# Reading a nanobody's interface with a bacterial toxin

The target, a bacterial toxin: MYKLSNLAAKDFEGIFEYTLVNFGIRKADEYTKNLHDVLEVISPNPLIGIECTEIAVGVRRHNHSKHAIFYRYRTDDIFVIRILHQQMEPLKHFYFE

The starting binder, a nanobody (VHH): EVQLVESGGGLVQPGGSLTLSCAASGFIYRIELWAWYRQAPGKKRELVAGVLGSGRTYYMDSVKGRFTISRDNAKNSVYLQMNSLRAEDTAVYYCAALVYLDDDEAGIYWGQGTLVTVSS

The two are predicted to dock like this:
């Protein structure tokens, strides 16, 4: 089970819309499925991501395709904090919309 | 907790029409993105149509011009008007939504599905 921060939800919306507009509905569907599958892999194995202490204590990073998924694990789930393009500098974008 | 419930499926003849509905219940701050998916027996689930928070709609090519997605924010509901139905449209139809639960948290939710059968 995973949940999204409000900023991660905005990240997801933006990625979906960008993919839809530039590559079509099939690619947007494919991305959504692949992202869900990755998050369902991370959920039972929350230590699979690399610790990102330079961002904040307890934050982990898992790279998927051209994006990095930043999350914390919680008692019953993982909490996805951001989904950022890997070319973005995490410290410039992690805390800002 | 959030639940999505589809309705409106049934048996219809080729060329006929159906309207699917999906209502979200539970504690919901807002819903930004709605989508309809379908899955025919033995096939992968595929995205059929969606509507963004901006109001922009999108459709898979095979349903464009035949299906219309719409939303009613006051009722936390999404609809799929399906016209000129074909045998290939036979599937279980699922709604999905990106739901904001409060100021801090959101989630992606799916309904249980409603069966549409297009057959003579």
């Amino acid at each position: 089970m995973y949940k999204l921060s409000n900023l991660a939800a905005k990240d997801f919306e933006g990625i979906f819309e960008y993919t839809l507009v530039n590559f079509g509905i099939r690619k947007a569907d494919e991305y959504t499925k692949n992202l869900h599958d990755v998050l369902e892999v991370i959920s039972p194995n929350p230590l699979i991501g690399i610790e990102c202490t330079e961002i904040a204590v307890g934050v982990r990073r898992h790279n998927h395709s051209k994006h990095a998924i930043f999350y914390r694990y919680r008692t019953d789930d993982i909490f996805v904090i951001r989904i950022l393009h890997q070319q973005m500098e995490p410290l410039k974008h992690f805390y800002f919309e | 907790e959030v639940q999505l419930v589809e309705s409106g499926g049934g048996l219809v003849q080729p060329g006929g029409s159906l309207t699917l509905s999906c209502a979200a219940s539970g504690f919901i701050y807002r819903i930004e993105l709605w989508a309809w998916y379908r899955q025919a027996p033995g096939k992968k689930r595929e995205l059929v149509a969606g509507v963004l928070g901006s109001g922009r709609t999108y459709y898979m090519d095979s349903v464009k011009g035949r299906f219309t997605i719409s939303r009613d924010n006051a009722k936390n509901s999404v609809y799929l008007q399906m016209n000129s139905l074909r045998a290939e449209d036979t599937a279980v139809y699922y709604c999905a939504a990106l739901v904001y639960l409060d100021d801090d948290e959101a989630g992606i939710y799916w309904g249980q599905g409603t069966l549409v059968t297009v057959s003579s």

The site had two parts. Binder loop CDR3 ran along the target's strand from Tyr2 to Ser5, reaching Asn6, Arg74 and Phe79 nearby. CDR1, CDR2, the framework and part of CDR3 covered a helical face that included target Ala9, Phe12, Glu13, Phe16, Ile25 and Asp29.

All structures and binding effects here, however plausible, were computed rather than measured. Numbering is sequential along each chain, with no antibody scheme, and residues below belong to the binder unless marked as the target's. Each design was made from, and compared with, the best so far, called the incumbent.

## CDR3 along the strand and first helix

Design 1 changed tyrosine 100 to glycine and isoleucine 108 to leucine. Tyr100 had rested against target Asn6 and Ala9 and hydrogen-bonded to target Glu13, while Ile108 had touched target Leu4 and Phe12. With both mutations, the binder was predicted to grip worse. It could not be placed reliably on the toxin, so its new contacts were unknown. Losing the ring may have cost packing, but the two effects could not be separated.

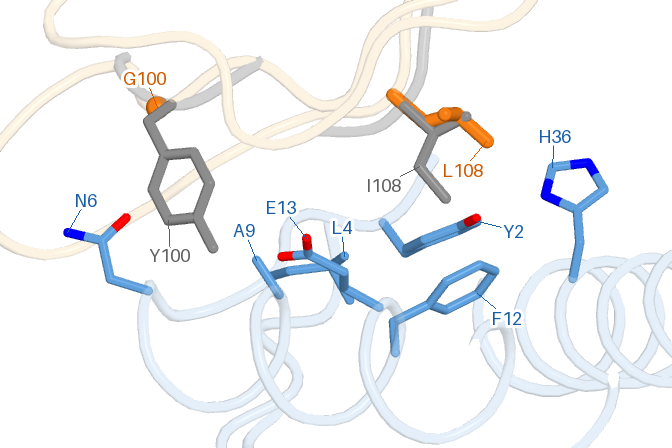
Tyrosine 100 to glycine and isoleucine 108 to leucine near target Asn6, Phe12 and Glu13, with old side chains gray, new ones orange and target residues blue. Throughout, dashed lines are the polar contacts of just the one model drawn; the text goes by what most predictions agree on, which may be fewer bonds.

Design 2 changed leucine 98 to tyrosine and aspartate 103 to leucine. Leu98 had lain against target Ala9 and Glu13, and Asp103 had made a backbone hydrogen bond to target Asn6. The pair lowered predicted affinity sharply, leaving no dependable model of the complex. A tyrosine may have been too bulky so close to the helix, though either mutation could have been responsible.

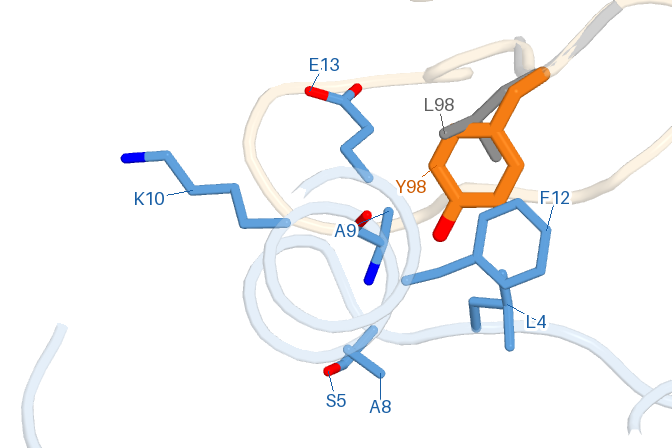
Leucine 98 to tyrosine, laid onto the earlier pose beside target Ala9, Phe12 and Glu13.

Design 3 changed glutamate 105 to tyrosine. Glu105 had formed a salt bridge with target Arg74, touched target Lys3 and Phe79, and made a backbone hydrogen bond to target Asn6. Computed affinity came back far down, with the binding geometry unresolved. A neutral ring probably could not replace a carboxylate beside two basic residues.

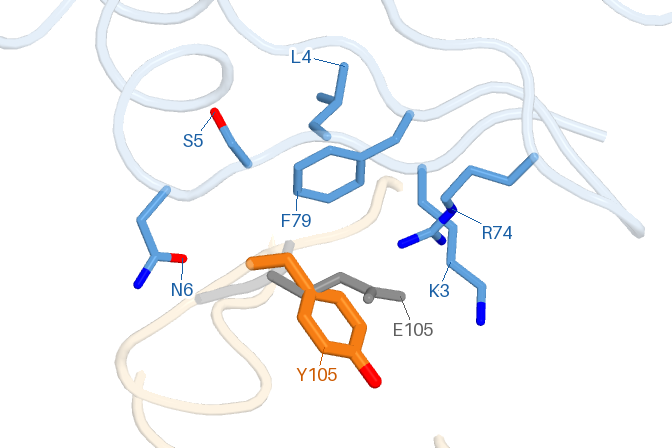
Glutamate 105 to tyrosine near target Lys3, Arg74 and Phe79.

Design 4 changed alanine 106 to glutamate. Ala106 had shared a backbone-to-backbone hydrogen bond with target Leu4. The modelled hold became much looser, and no clear binding mode emerged. Paired backbones sit close together, so a long, charged side chain may have had nowhere to go.

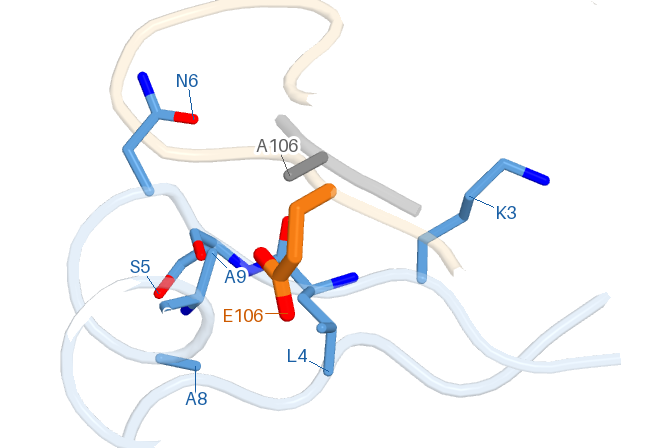
Alanine 106 to glutamate, overlaid on the earlier pose near target Leu4, Ser5 and Ala9.

Design 5 changed alanine 106 to isoleucine, placing a hydrophobic residue at the same backbone link to target Leu4. Recognition was predicted to deteriorate greatly, and the new contacts were uncertain. Because isoleucine is uncharged, size looked a likelier explanation than charge.

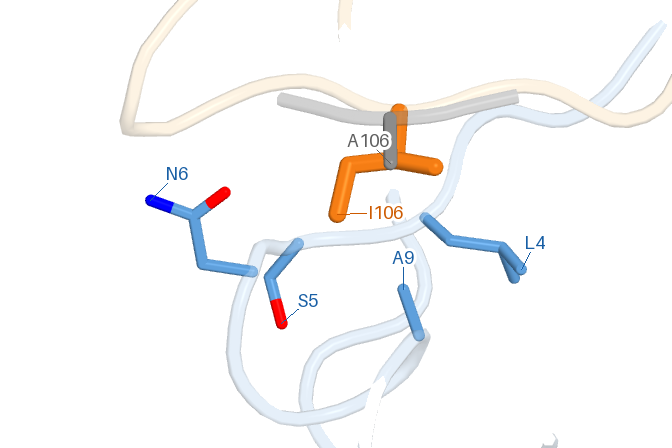
Alanine 106 to isoleucine beside target Leu4, Asn6 and Ala9.

Design 6 changed tyrosine 100 to aspartate and aspartate 103 to tyrosine. Both old residues had contacted target Asn6, and Tyr100 had also reached target Ala9 and Glu13. With this exchange, the binder was expected to grip worse. No trustworthy structure resulted. Asp100 might have repelled target Glu13, although its effect was not isolated.

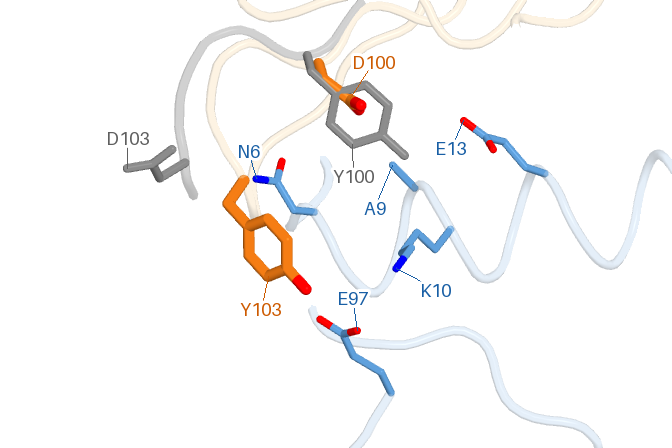
Tyrosine 100 to aspartate and aspartate 103 to tyrosine, laid onto the earlier pose near target Asn6, Lys10 and Glu13.

Design 7 changed leucine 98 to lysine, at the contact with target Ala9 and Glu13. This lowered predicted affinity steeply, and the binder's placement became unclear. Lysine could in principle pair with that glutamate, but the cost of burying a charge where leucine had packed probably outweighed any attraction.

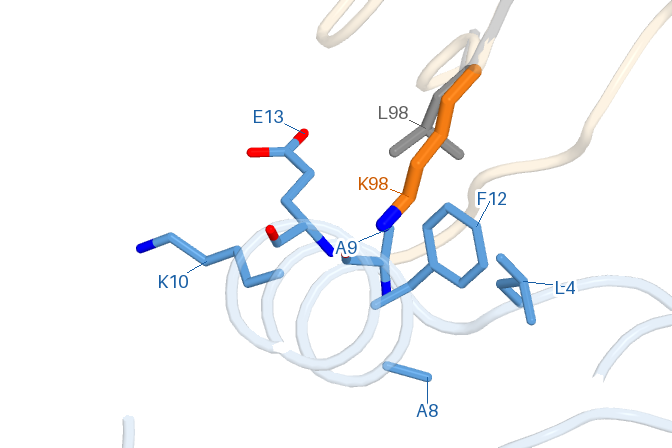
Leucine 98 to lysine, overlaid on the earlier pose near target Ala9 and Glu13.

Design 8 changed alanine 106 to valine, again opposite target Leu4. Computed affinity registered far down, without a reliable complex to inspect. Even two extra methyl groups seemed more than the position could accommodate.

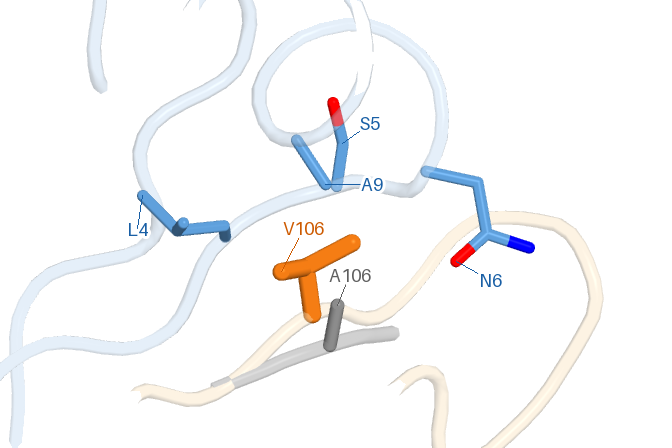
Alanine 106 to valine, laid onto the earlier pose beside target Leu4 and Ala9.

Design 9 changed tyrosine 100 to arginine and alanine 106 to glutamine. Tyr100 had met target Asn6, Ala9 and Glu13, and Ala106 had paired with target Leu4. The predicted hold was much looser, with no settled geometry. Crowding at 106 could have sufficed, so little could be concluded about arginine. The starting design remained the incumbent.

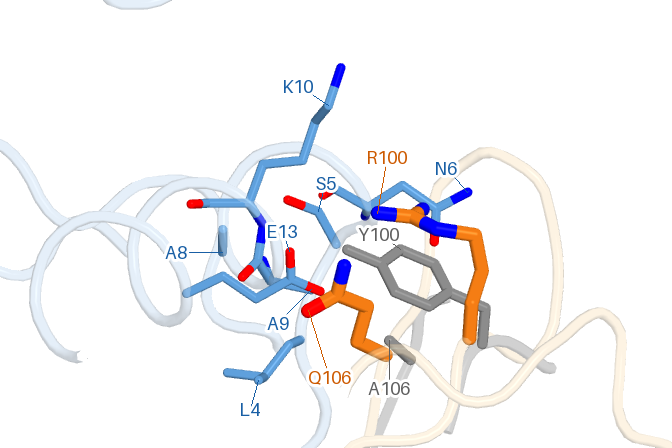
Tyrosine 100 to arginine and alanine 106 to glutamine, overlaid on the earlier pose near target Leu4, Ala9 and Glu13.

Design 10 changed aspartate 103 to asparagine, at a backbone hydrogen bond to target Asn6. Recognition was predicted to improve, and this design became the incumbent. Asn103 made no consistent target contact, while Tyr100 gained a hydrogen bond to the backbone of target Lys10. Asp102 and Glu105 lost their backbone bonds to target Asn6, and Glu105 left target Lys3. These contacts did not explain the gain.

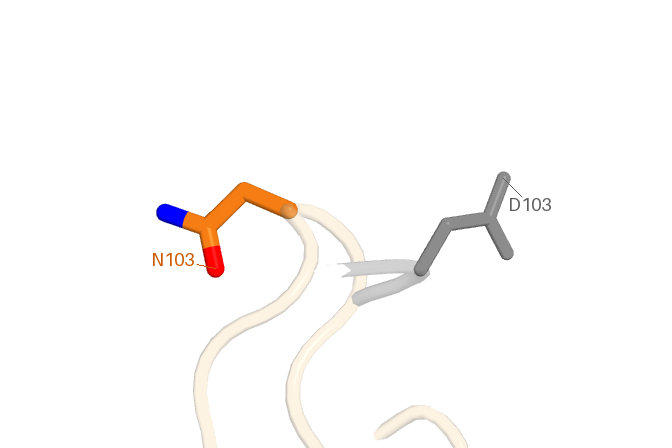
Aspartate 103 to asparagine, with the old binder laid onto the new pose and no target residue close enough to draw.

## CDR2 and CDR3 across the site

Design 11 changed arginine 56 to histidine in CDR2 and glutamate 105 to tryptophan in CDR3. The old residues had formed salt bridges with target Glu17 and Arg74, respectively, and Glu105 had also touched target Phe79. With both mutations, the binder was predicted to grip far worse. Its position was uncertain, but giving up two charge pairs was a plausible cause.

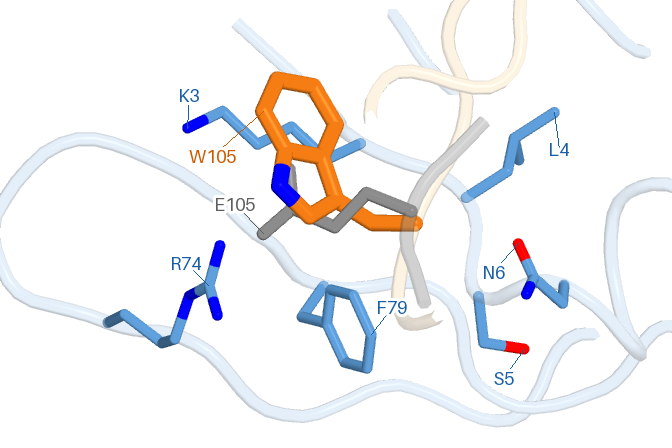
Glutamate 105 to tryptophan near target Lys3, Arg74 and Phe79.

Design 12 changed alanine 106 to leucine, where the backbone still paired with target Leu4. This cut predicted affinity heavily and yielded no credible complex. Leucine branches farther from the backbone than valine or isoleucine, so bulk in general appeared to be the problem.

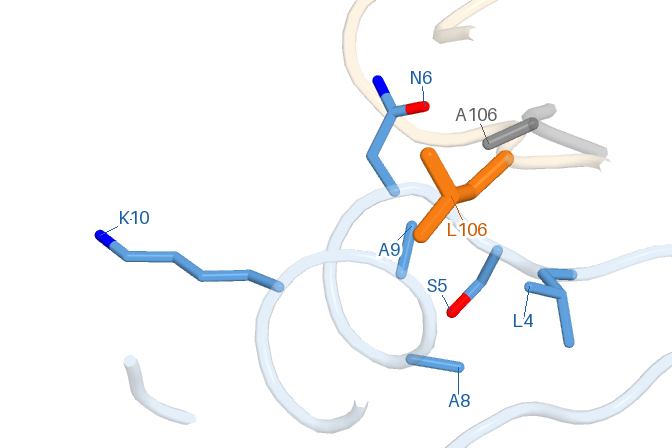
Alanine 106 to leucine, laid onto the earlier pose near target Leu4, Asn6 and Ala9.

Design 13 changed leucine 52 to phenylalanine in CDR2 and tyrosine 100 to phenylalanine. Leu52 had touched target Glu17. Tyr100 had lain against target Asn6, Ala9 and Glu13, hydrogen-bonding to that glutamate and the backbone of target Lys10. Computed affinity came out far down, and contacts could not be assigned. The missing hydroxyl at 100, the added bulk at 52, or both might have been responsible.

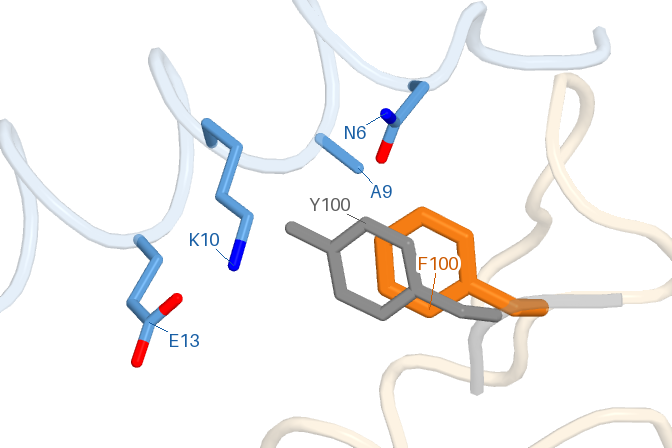
Tyrosine 100 to phenylalanine beside target Asn6, Ala9, Lys10 and Glu13.

## CDR1 and the middle of CDR3

Design 14 changed glutamate 32 to serine in CDR1 and aspartate 104 to tyrosine in CDR3. Glu32 had pressed against target Glu13, another negative residue. Asp104 had hydrogen-bonded to target Asn6, including backbone to backbone. The modelled hold became much tighter, making this the incumbent.

Ser32 hydrogen-bonded to target Glu13, and Tyr104 kept the backbone pairing while leaning on target Phe79. Asp102 and Asn103 made backbone bonds to target Asn6, and Glu105 returned to target Lys3. Replacing repulsion with a hydrogen bond probably helped, though the tyrosine could also have contributed.

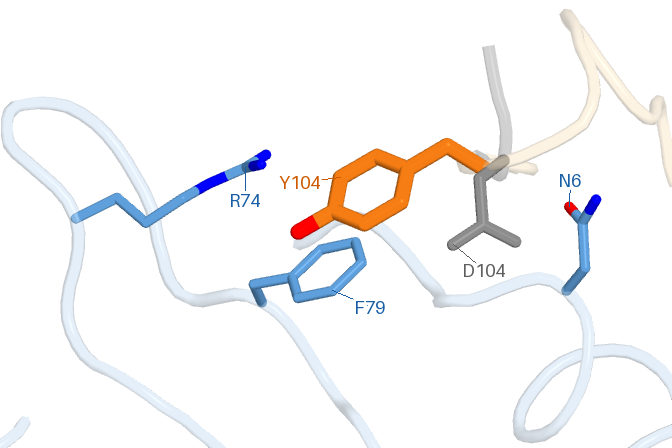
Aspartate 104 to tyrosine near target Asn6, Arg74 and Phe79.

Design 15 changed leucine 33 to serine in CDR1, where leucine had rested on target Phe16. Predicted recognition improved, and this design took over as incumbent. Ser33 hydrogen-bonded to target Glu13. Elsewhere, Tyr37 gained a hydrogen bond to target Asp29, while Ser54 bonded to target Glu17 and Arg56 settled against it.

Leu47 lost its backbone bond to target Asp29, and Tyr58 and Met60 lost contact with target Val21 and Ile25, respectively. Another hydroxyl beside the target's carboxylate, perhaps with a small shift in seating, seemed worth more than the lost packing.

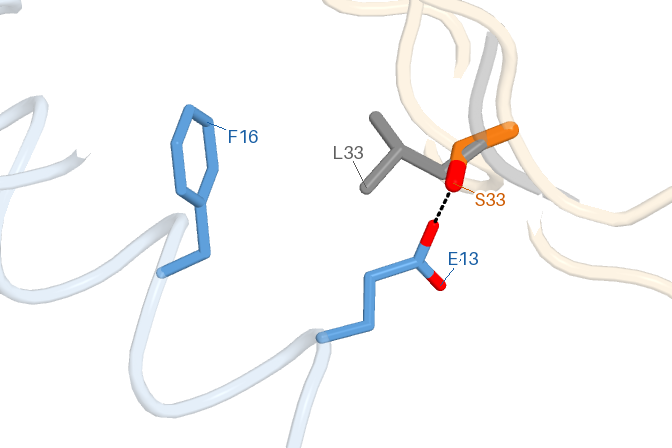
Leucine 33 to serine beside target Glu13 and Phe16.

## CDR2 and the later residues of CDR3

Design 16 changed tyrosine 59 to methionine in CDR2, where tyrosine had only grazed target Ile25. With methionine, the binder was predicted to grip about the same, and the incumbent stayed. The new contact was just as marginal, which probably explained the indifference.

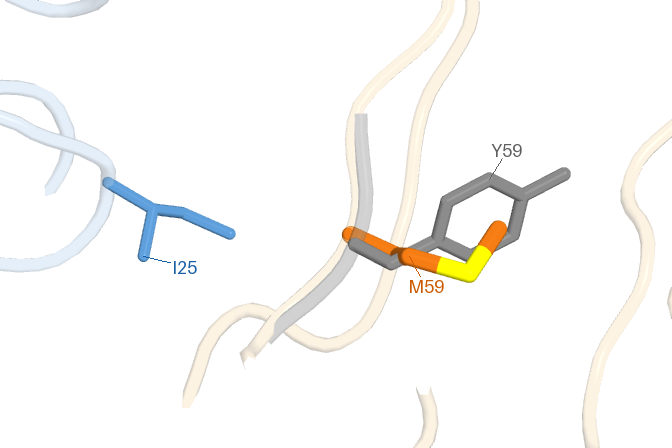
Tyrosine 59 to methionine near target Ile25.

Design 17 changed serine 54 to asparagine in CDR2 and isoleucine 108 to leucine in CDR3. Ser54 had hydrogen-bonded to target Glu17, and Ile108 had touched target Phe12. The pair left predicted affinity essentially unchanged and was not kept. Both contacts survived, presumably because each replacement offered similar chemistry. This made Gly100 the likelier cause of the loss in design 1.

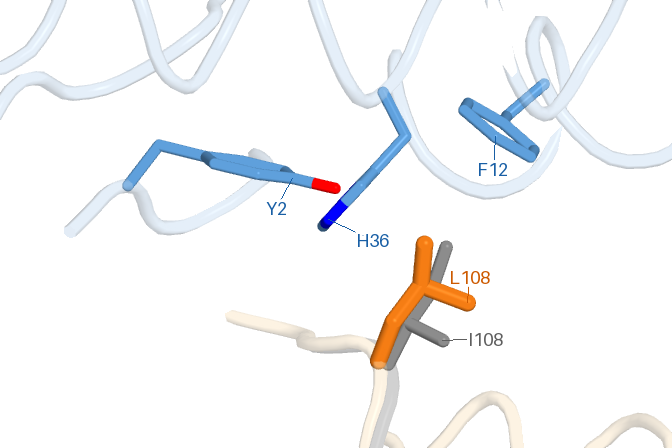
Isoleucine 108 to leucine near target Tyr2, Phe12 and His36.

Design 18 changed tyrosine 104 to threonine. In this incumbent, Tyr104 had engaged only target Asn6, backbone to backbone. Computed affinity came back about flat, so tyrosine stayed. Thr104 kept the same bond, suggesting that the ring mattered little in this setting.

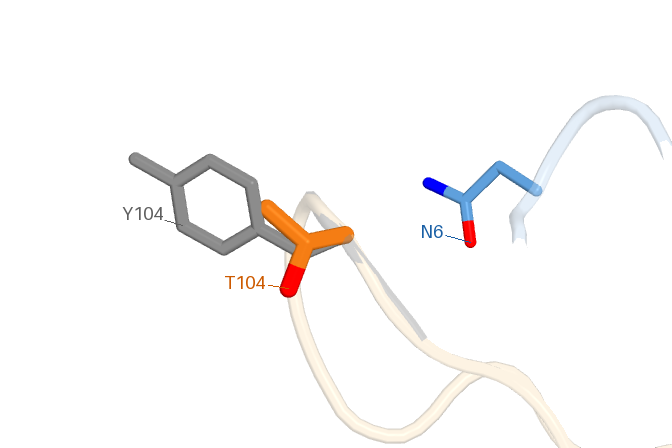
Tyrosine 104 to threonine beside target Asn6.

## The whole interface

Design 15 was the best overall, with a confidently modelled interface and far better predicted binding than the start. It carried glutamate 32 to serine, leucine 33 to serine, aspartate 103 to asparagine and aspartate 104 to tyrosine.

Its sequence: EVQLVESGGGLVQPGGSLTLSCAASGFIYRISSWAWYRQAPGKKRELVAGVLGSGRTYYMDSVKGRFTISRDNAKNSVYLQMNSLRAEDTAVYYCAALVYLDNYEAGIYWGQGTLVTVSS

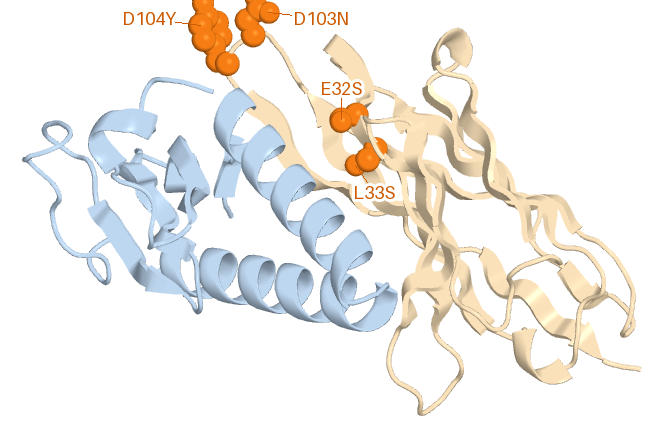
The final complex, with the target pale blue, the binder pale orange and side chains that differ from the start as orange spheres.

The predictions favored a CDR3 whose backbone paired with target Leu4 and Asn6. They preferred a small alanine at 106, glutamate at 105 facing target Arg74, and hydrophobic leucine at 98 against the helix. Asparagine outranked aspartate at 103, while 104 accepted tyrosine or threonine. Tyr100 seemed worth keeping, although it was never mutated alone.

On the helical face, the predictions favored small, neutral hydrogen-bond donors at 32 and 33 toward target Glu13, with the clearer evidence at 33. The best model also placed a donor at 54 and arginine at 56 beside target Glu17, with Leu47, Leu52 and Tyr58 around target Phe16 and an aliphatic residue at 108 on target Phe12. The predictions argued against anything larger than alanine at 106, aromatics at 105, lysine at 98 and, probably, negative charge facing target Glu13.